# Mutating a minibinder against nitrilotriacetate monooxygenase

The target is nitrilotriacetate monooxygenase from Pseudomonadota, possibly a single domain of it.

Target sequence: MADINPRDLRDAFGSFATGVTVVTALCKVDSIVEVPVAMTANSFCSVSLDPPLVLWSIDKKAKSFDAFSQSRHFAVHILHGGQEELSSICATRNADKFANETWRSGIEGVPILNDYITCFQCSVEHQYDGGDHQIIVGRVLDFDNNERESHTNPLLFYRGKYTKVA

Starting binder: SMTLREKVEAAYDKVGDREIFVKAFKVAFALGTEDYPAPEEVTLEDIEDFIKEQGSTSLLDHILR

The two are predicted to dock like this:
């Protein structure tokens, strides 16, 4: 049986270009304090039209893992090419991910960012063990195509680097 | 108009519990155990210093809304 080198596998995964998302939730700390959280993810995928389902996966070692895995609602923001800085900030530990971003309250108080191509507001439908990641399946409760930004190129992630449609 | 110290103290008073207040900061900034000590060891000055390093009071402003 051949050993699979994790670094080689990650590089092979990188040959599949993805969009980039920022996932948000409102974490209720001991039901007393509500804390907005955000995380960059390139694992977003559509699952089903009926029922309307999407998924993303979160690394079990992520510092925000408990916040997302324990939240009952989240929002997914598909980013455009002008949002590389937002993506980098929301991928960084020990940073105020909302320092330079305005947001509004969505369903169940979930933070909705001011700018995106498309936003999906979701309730958690299922969670599955995915090895070193947790798969979070969301039921889409509402979505918004930002008409101002619907014509911009998406922010892409390919071979470990940000890029855009030529 | 409030100083950072005053915002930290007001947010702490509104939460009313040191462990919850510290946990909220750990959640908001995605801090692990290595990045921040146990809640009983964290002072309000430590939190103030951390916020100064981040350059933003957005969490405090959210708690105080």
């Amino acid at each position: 049986m051949a050993d699979i080198n994790p670094r080689d596998l990650r590089d092979a995964f990188g040959s599949f270009a993805t969009g980039v998302t920022v996932v948000t939730a409102l974490c209720k700390v001991d039901s007393i304090v509500e804390v907005p959280v955000a995380m960059t993810a390139n694992s977003f995928c559509s699952v089903s039209l009926d029922p309307p389902l999407v998924l993303w996966s979160i690394d079990k070692k992520a510092k925000s893992f408990d916040a997302f895995s324990q939240s009952r609602h989240f929002a997914v923001h598909i980013l455009h090419g002008g949002q590389e800085e937002l993506s980098s900030i929301c991928a960084t530990r020990n940073a105020d991910k909302f320092a330079n971003e305005t947001w509004r309250s969505g369903i169940e108080g979930v933070p909705i960012l001011n700018d995106y191509i498309t936003c999906f507001q979701c309730s958690v439908e299922h969670q599955y063990d995915g090895g070193d990641h947790q798969i979070i399946v969301g039921r889409v409760l509402d979505f918004d195509n930002n008409e101002r930004e619907s014509h911009t190129n998406p922010l892409l992630f390919y071979r470990g680097k940000y890029t855009k449609v030529a | 108009s409030m100083t950072l110290r005053e915002k930290v103290e007001a947010a702490y008073d509104k939460v009313g519990d040191r462990e919850i207040f510290v946990k909220a900061f750990k959640v908001a900034f995605a801090l692990g155990t290595e990045d921040y000590p146990a809640p009983e060891e964290v002072t309000l000055e430590d939190i103030e210093d951390f916020i100064k390093e981040q350059g933003s009071t957005s969490l405090l402003d959210h708690i105080l809304r």

All structures and effects here come from computational prediction, and real binding may differ.

## S58N

The starting binder, our first working design, has no reliable placement on the target, so its residues have no assignable contacts. What happens when S58, in its fourth helix, becomes asparagine?

Result: Predicted affinity is about the same. The placement stays uncertain, and serine is kept.

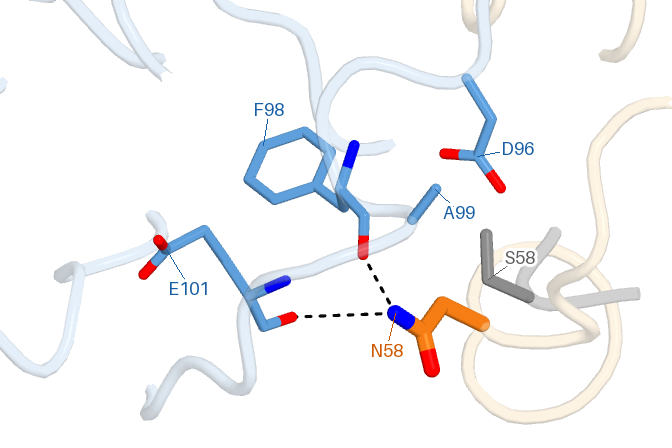
S58N near target D96, F98, A99 and E101, with the old side chain gray, the new one orange and target residues blue. Dashes in these pictures mark polar contacts in a single prediction; some don't hold up in repeat predictions, and the text doesn't count them.

## K23R

What does exchanging lysine for arginine do in the binder's second helix?

Result: Computed binding hardly moves. The swap preserves the positive charge, settles no pose and is not adopted.

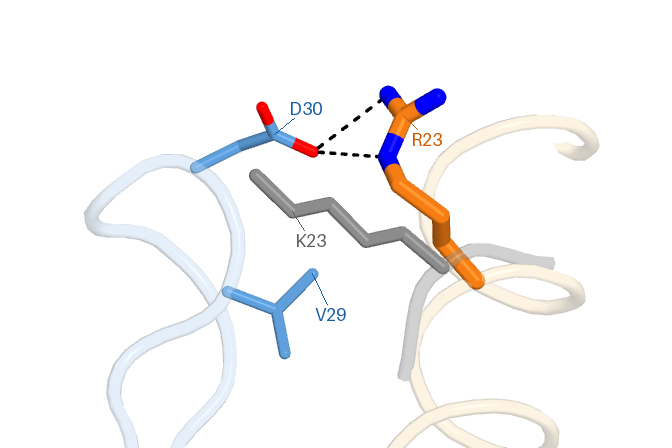
K23R with target V29 and D30.

## L59R

How does the binder respond to a charge in place of leucine in its fourth helix?

Result: The variant is predicted to bind worse and is dropped. Without a dependable pose, no contact explains why.

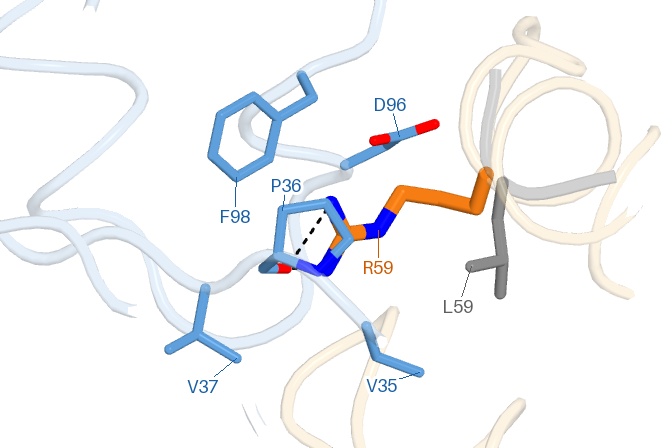
L59R with target V35, P36, V37, D96 and F98.

## I20L + S58A

What follows from reshaping a hydrophobic side chain in the binder's second helix while removing a hydroxyl from its fourth?

Result: Computed binding goes down, and the pair is discarded. Placement remains unresolved, and neither mutation can be singled out.

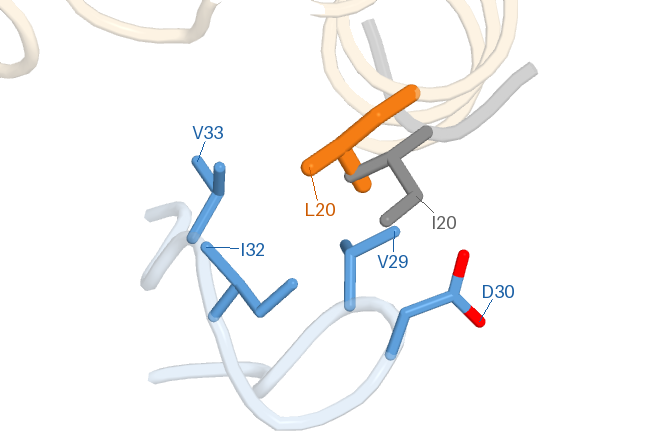
I20L with target V29, D30, I32 and V33.

## D35P

What is the effect of replacing an aspartate in a binder loop with rigid proline?

Result: Predicted affinity is essentially unchanged, with no trustworthy pose. Aspartate stays.

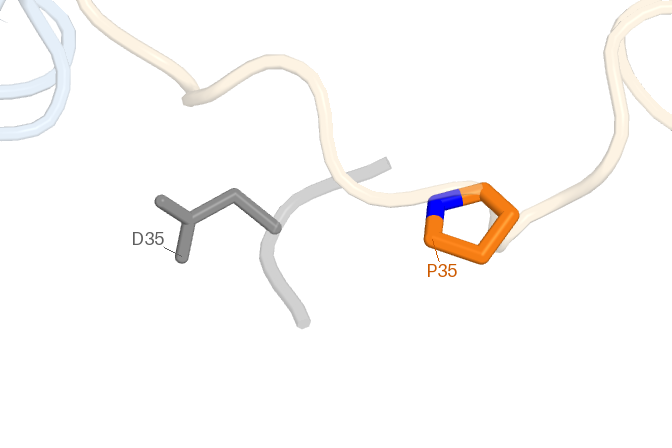
D35P, with the earlier binder overlaid on the new pose and no target residue close enough to show.

## V15N

How does polar asparagine compare with valine in the binder's first helix?

Result: Predicted affinity is lower, so valine remains. Asparagine generally suits helices poorly, but there are no reliable contacts to point to a cause.

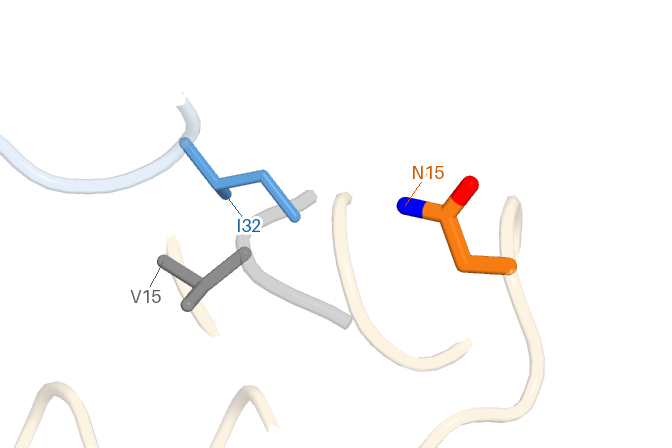
V15N near target I32, with the earlier binder overlaid on the new pose.

## I20E + V27R

What if two hydrophobic residues in the binder's second helix take opposite charges?

Result: This pair is predicted to bind worse and is set aside. Lost hydrophobic surface might matter, though the uncertain pose leaves that a guess.

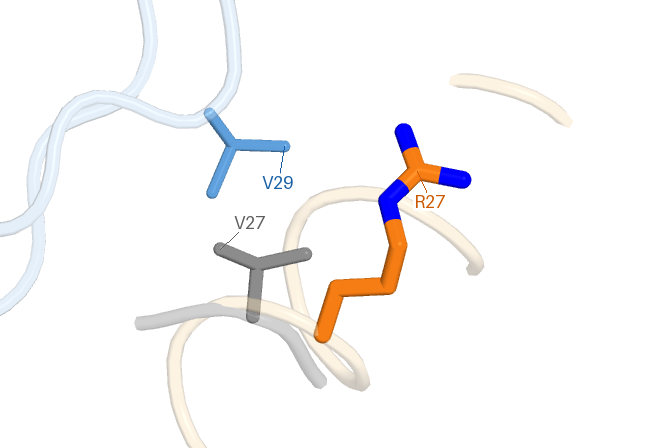
V27R near target V29, with the earlier binder overlaid on the new pose.

## V15W + L31N

How does the binder fare with a bulky ring in its first helix and a polar residue replacing a loop leucine?

Result: Computed binding falls, and neither mutation is retained. With no settled pose, the cause is unclear.

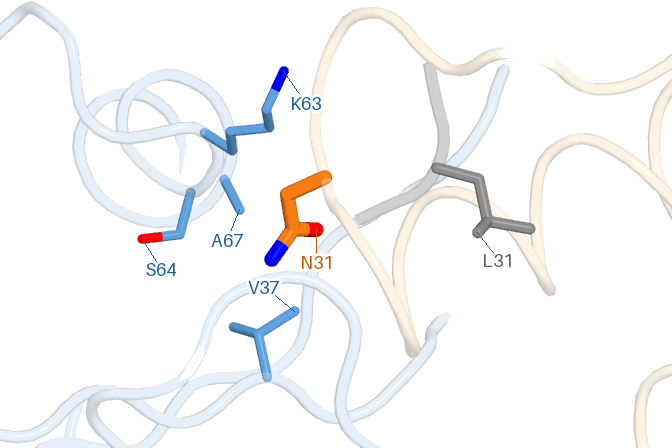
L31N near target V37, K63, S64 and A67, with the earlier binder overlaid on the new pose.

## A30W

What does tryptophan do in place of the small alanine just after the binder's second helix?

Result: Predicted affinity is lower, and alanine stays. The large ring does not establish a pose.

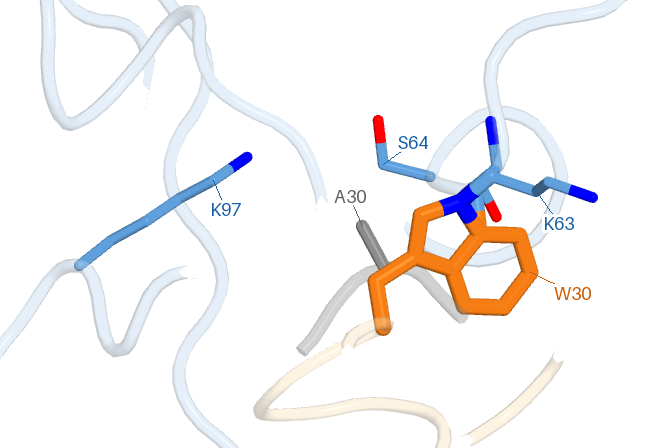
A30W with target K63, S64 and K97.

## I20Q

What happens when the binder's I20 alone becomes glutamine, which is polar but uncharged?

Result: Computed binding goes down, for no reason the uncertain placement can reveal. The variant is dropped.

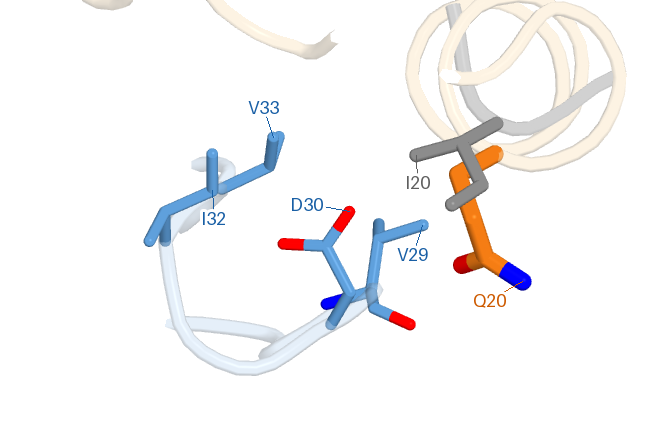
I20Q with target V29, D30, I32 and V33.

## A24N

How does asparagine serve in place of alanine midway along the binder's second helix?

Result: The variant is predicted to bind worse and is left behind. Asparagine may weaken the helix, but no dependable contacts are available to judge by.

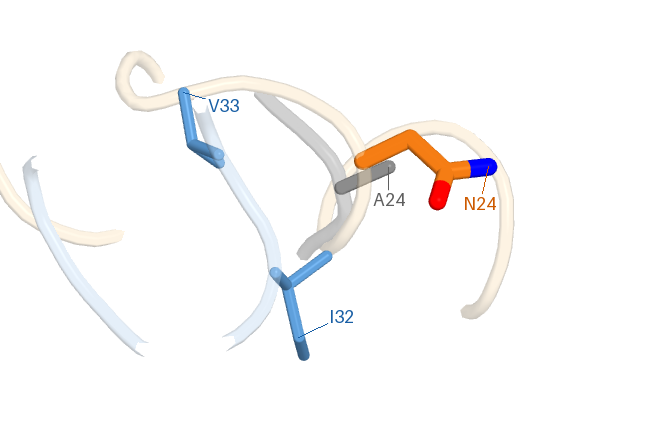
A24N near target I32 and V33, with the earlier binder overlaid on the new pose.

## A28Y

One turn further along that helix, A28 likewise has no assignable contacts. What does tyrosine do here?

Result: Predicted affinity is far higher, and this becomes the working design. The binder now has a defined pose, with Y28 resting against target V35, P36, D96 and F98 and hydrogen bonding to D96. Tyrosine probably fits because its ring covers hydrophobic surface while its hydroxyl can pair with the acid, tying two stretches of the target to one side chain.

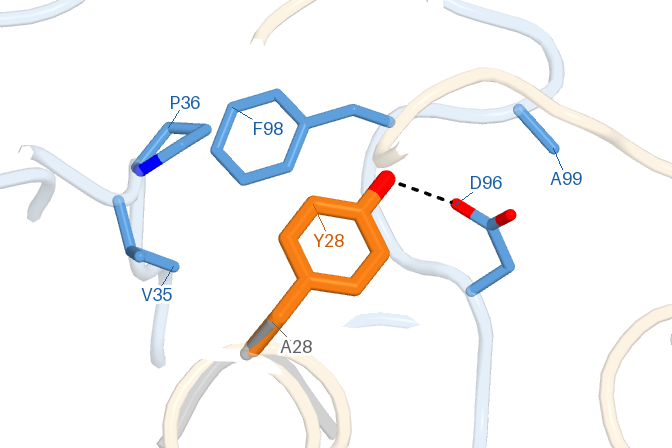
A28Y with target V35, P36, D96, F98 and A99.

## I20T + H62Y

Binder I20 lies against target D30 and I32. Binder H62, in the fourth helix, touches target P36 and W103 and hydrogen bonds to the backbone of target E34. What happens when they become threonine and tyrosine?

Result: The modelled interface improves, and both mutations are carried forward. T20 keeps the old contacts, adds target V29 and hydrogen bonds to target D30. Y62 stays against P36 and W103 without the backbone bond. Binder D17 now sits near the like charge of target D30.

Threonine's short, branched shape and hydroxyl may suit this partly acidic patch. However, leucine and glutamine at position 20 were tried only before a pose existed, and the gain cannot be assigned to either mutation alone.

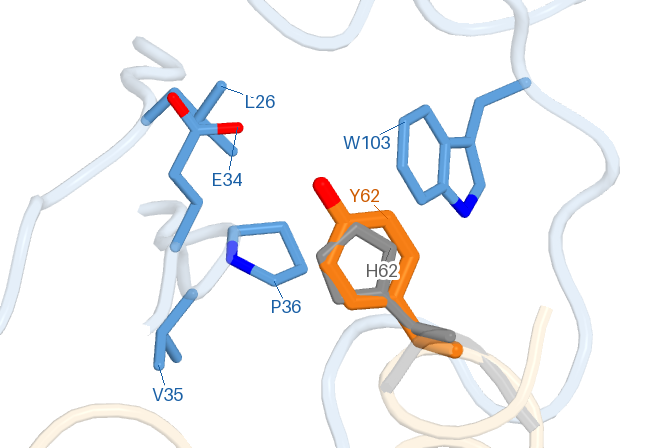
H62Y with target L26, E34, V35, P36 and W103.

## L59F

Binder L59 only grazes target V35. How does phenylalanine compare?

Result: Computed binding goes up, and F59 joins the working design. The ring itself only brushes target V35 and D96. Elsewhere, binder Q54 gains a hydrogen bond to the backbone of target D96, and contact with target V35 passes from binder Y28 to Y62. The benefit may therefore come from a small resettling of neighboring residues.

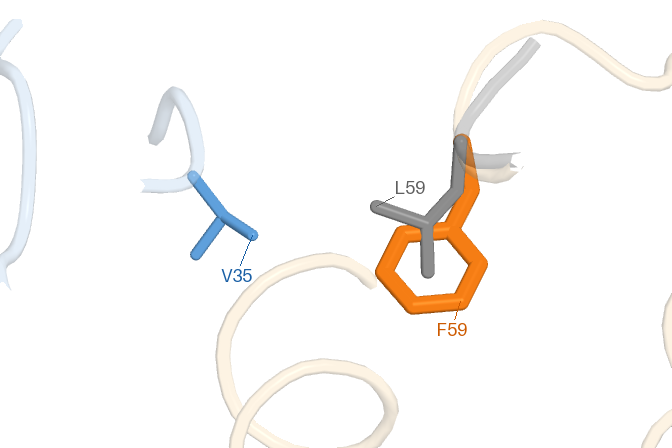
L59F with target V35.

## Y28A + F59L

Binder Y28 presses on target P36, D96 and F98 and hydrogen bonds to D96, while binder F59 lightly touches target V35 and D96. What if both return to their starting residues?

Result: Predicted affinity is much lower, so Y28 and F59 stay. A28 and L59 make only glancing contacts. The salt bridge from binder E34 to target K63 disappears, as does binder Y62's contact with target V35. Binder S58 gains a hydrogen bond to target D96, which does not compensate. Given its large effect when introduced alone, the tyrosine probably accounts for most of the loss.

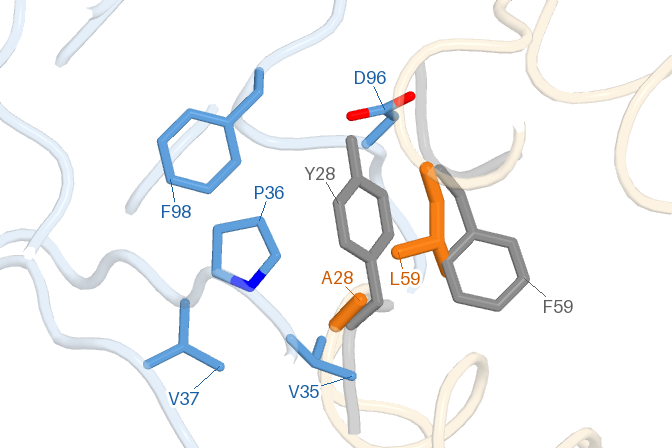
Y28A + F59L with target V35, P36, V37, D96 and F98.

## K26F

Binder K26, in the second helix, has no lasting contact with the target. What does phenylalanine do there?

Result: The variant is predicted to bind better and becomes the working design. F26 makes no consistent target contact either, but binder E34 now lies against target R93, and binder Y62 reaches target L26. The effect appears indirect, perhaps through altered packing within the binder.

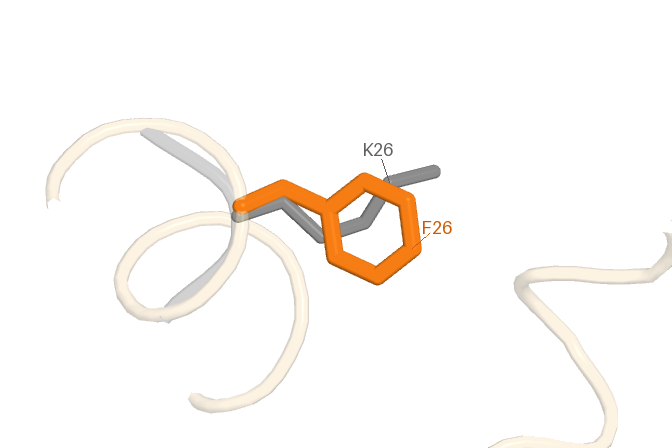
K26F, with no target residue close enough to show.

## E34P

The binder's loop residue E34 forms salt bridges with target K63 and R93 and also rests against R93. How does proline fare in its place?

Result: The modelled interface deteriorates, and glutamate is kept. The loop shifts, putting P34 against target C27 and D66, and binder T33 against D66. Binder D35 loses its salt bridge to target R93 and, despite a new hydrogen bond to target Q70, approaches the like charge of D66. Binder Y62 also leaves target L26. Losing three salt bridges is the likely cost.

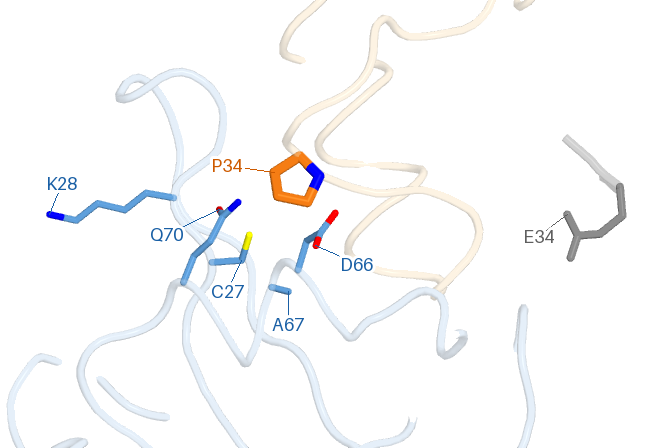
E34P near target C27, K28, D66, A67 and Q70, with the earlier binder overlaid on the new pose.

## V27Q

Binder V27, in the second helix, sits against target C27 and V35. What does glutamine change?

Result: Computed binding stays about level, and valine is retained. Q27 keeps only the contact with C27. Binder F59 settles against target V35, which may offset the loss, while binder Y62 lets go of target L26.

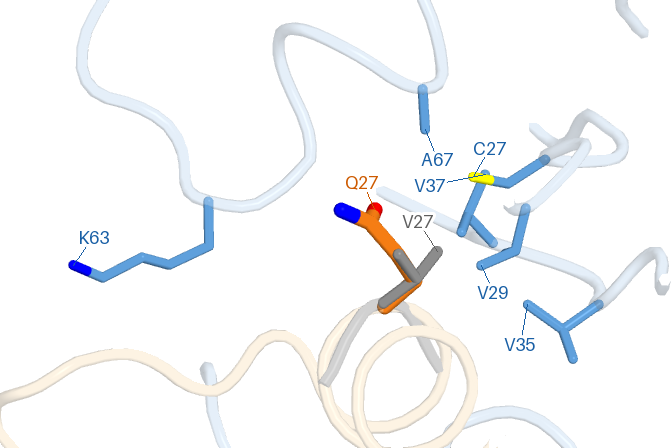
V27Q with target C27, V29, V35, V37, K63 and A67.

## The resulting design

The best design carries I20T + K26F + A28Y + L59F + H62Y. It has a confidently modelled interface and is predicted to bind far better than the starting binder.

Final sequence: SMTLREKVEAAYDKVGDRETFVKAFFVYFALGTEDYPAPEEVTLEDIEDFIKEQGSTSFLDYILR

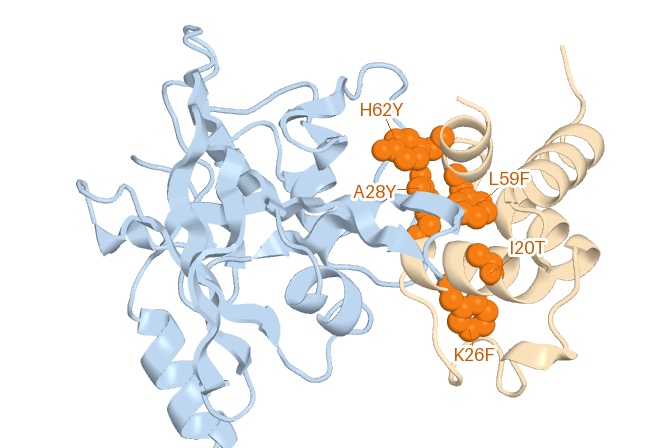
The final complex, with the target pale blue, the binder pale orange and side chains that differ from the start as orange spheres.

## What does this target want from a binder?

Above all, the predictions favor tyrosine at binder position 28, covering target P36 and F98 and hydrogen bonding to D96. Around it, binder Q54 and S56 add hydrogen bonds to D96, and the backbone of binder F29 pairs with that of target N94.

The target's hydrophobic strands are met by nonpolar or aromatic side chains: binder V15 on V33, binder V27 on C27 and V35, and binder Y62 on L26, V35 and P36. Position 27 also tolerates glutamine. Phenylalanines at binder positions 26 and 59 are favored, apparently for indirect reasons.

Charged patches take complementary partners. Binder E34 pairs with target K63 and R93, and binder D35 with R93. Target D30 receives a salt bridge from binder K23 and a hydrogen bond from binder T20, though T20 and Y62 were only assessed together.

The predictions argue against shrinking position 28 to alanine and against replacing the acid at position 34 with proline. The losses seen before the binder had a pose are weaker guides, since none can be traced to a contact.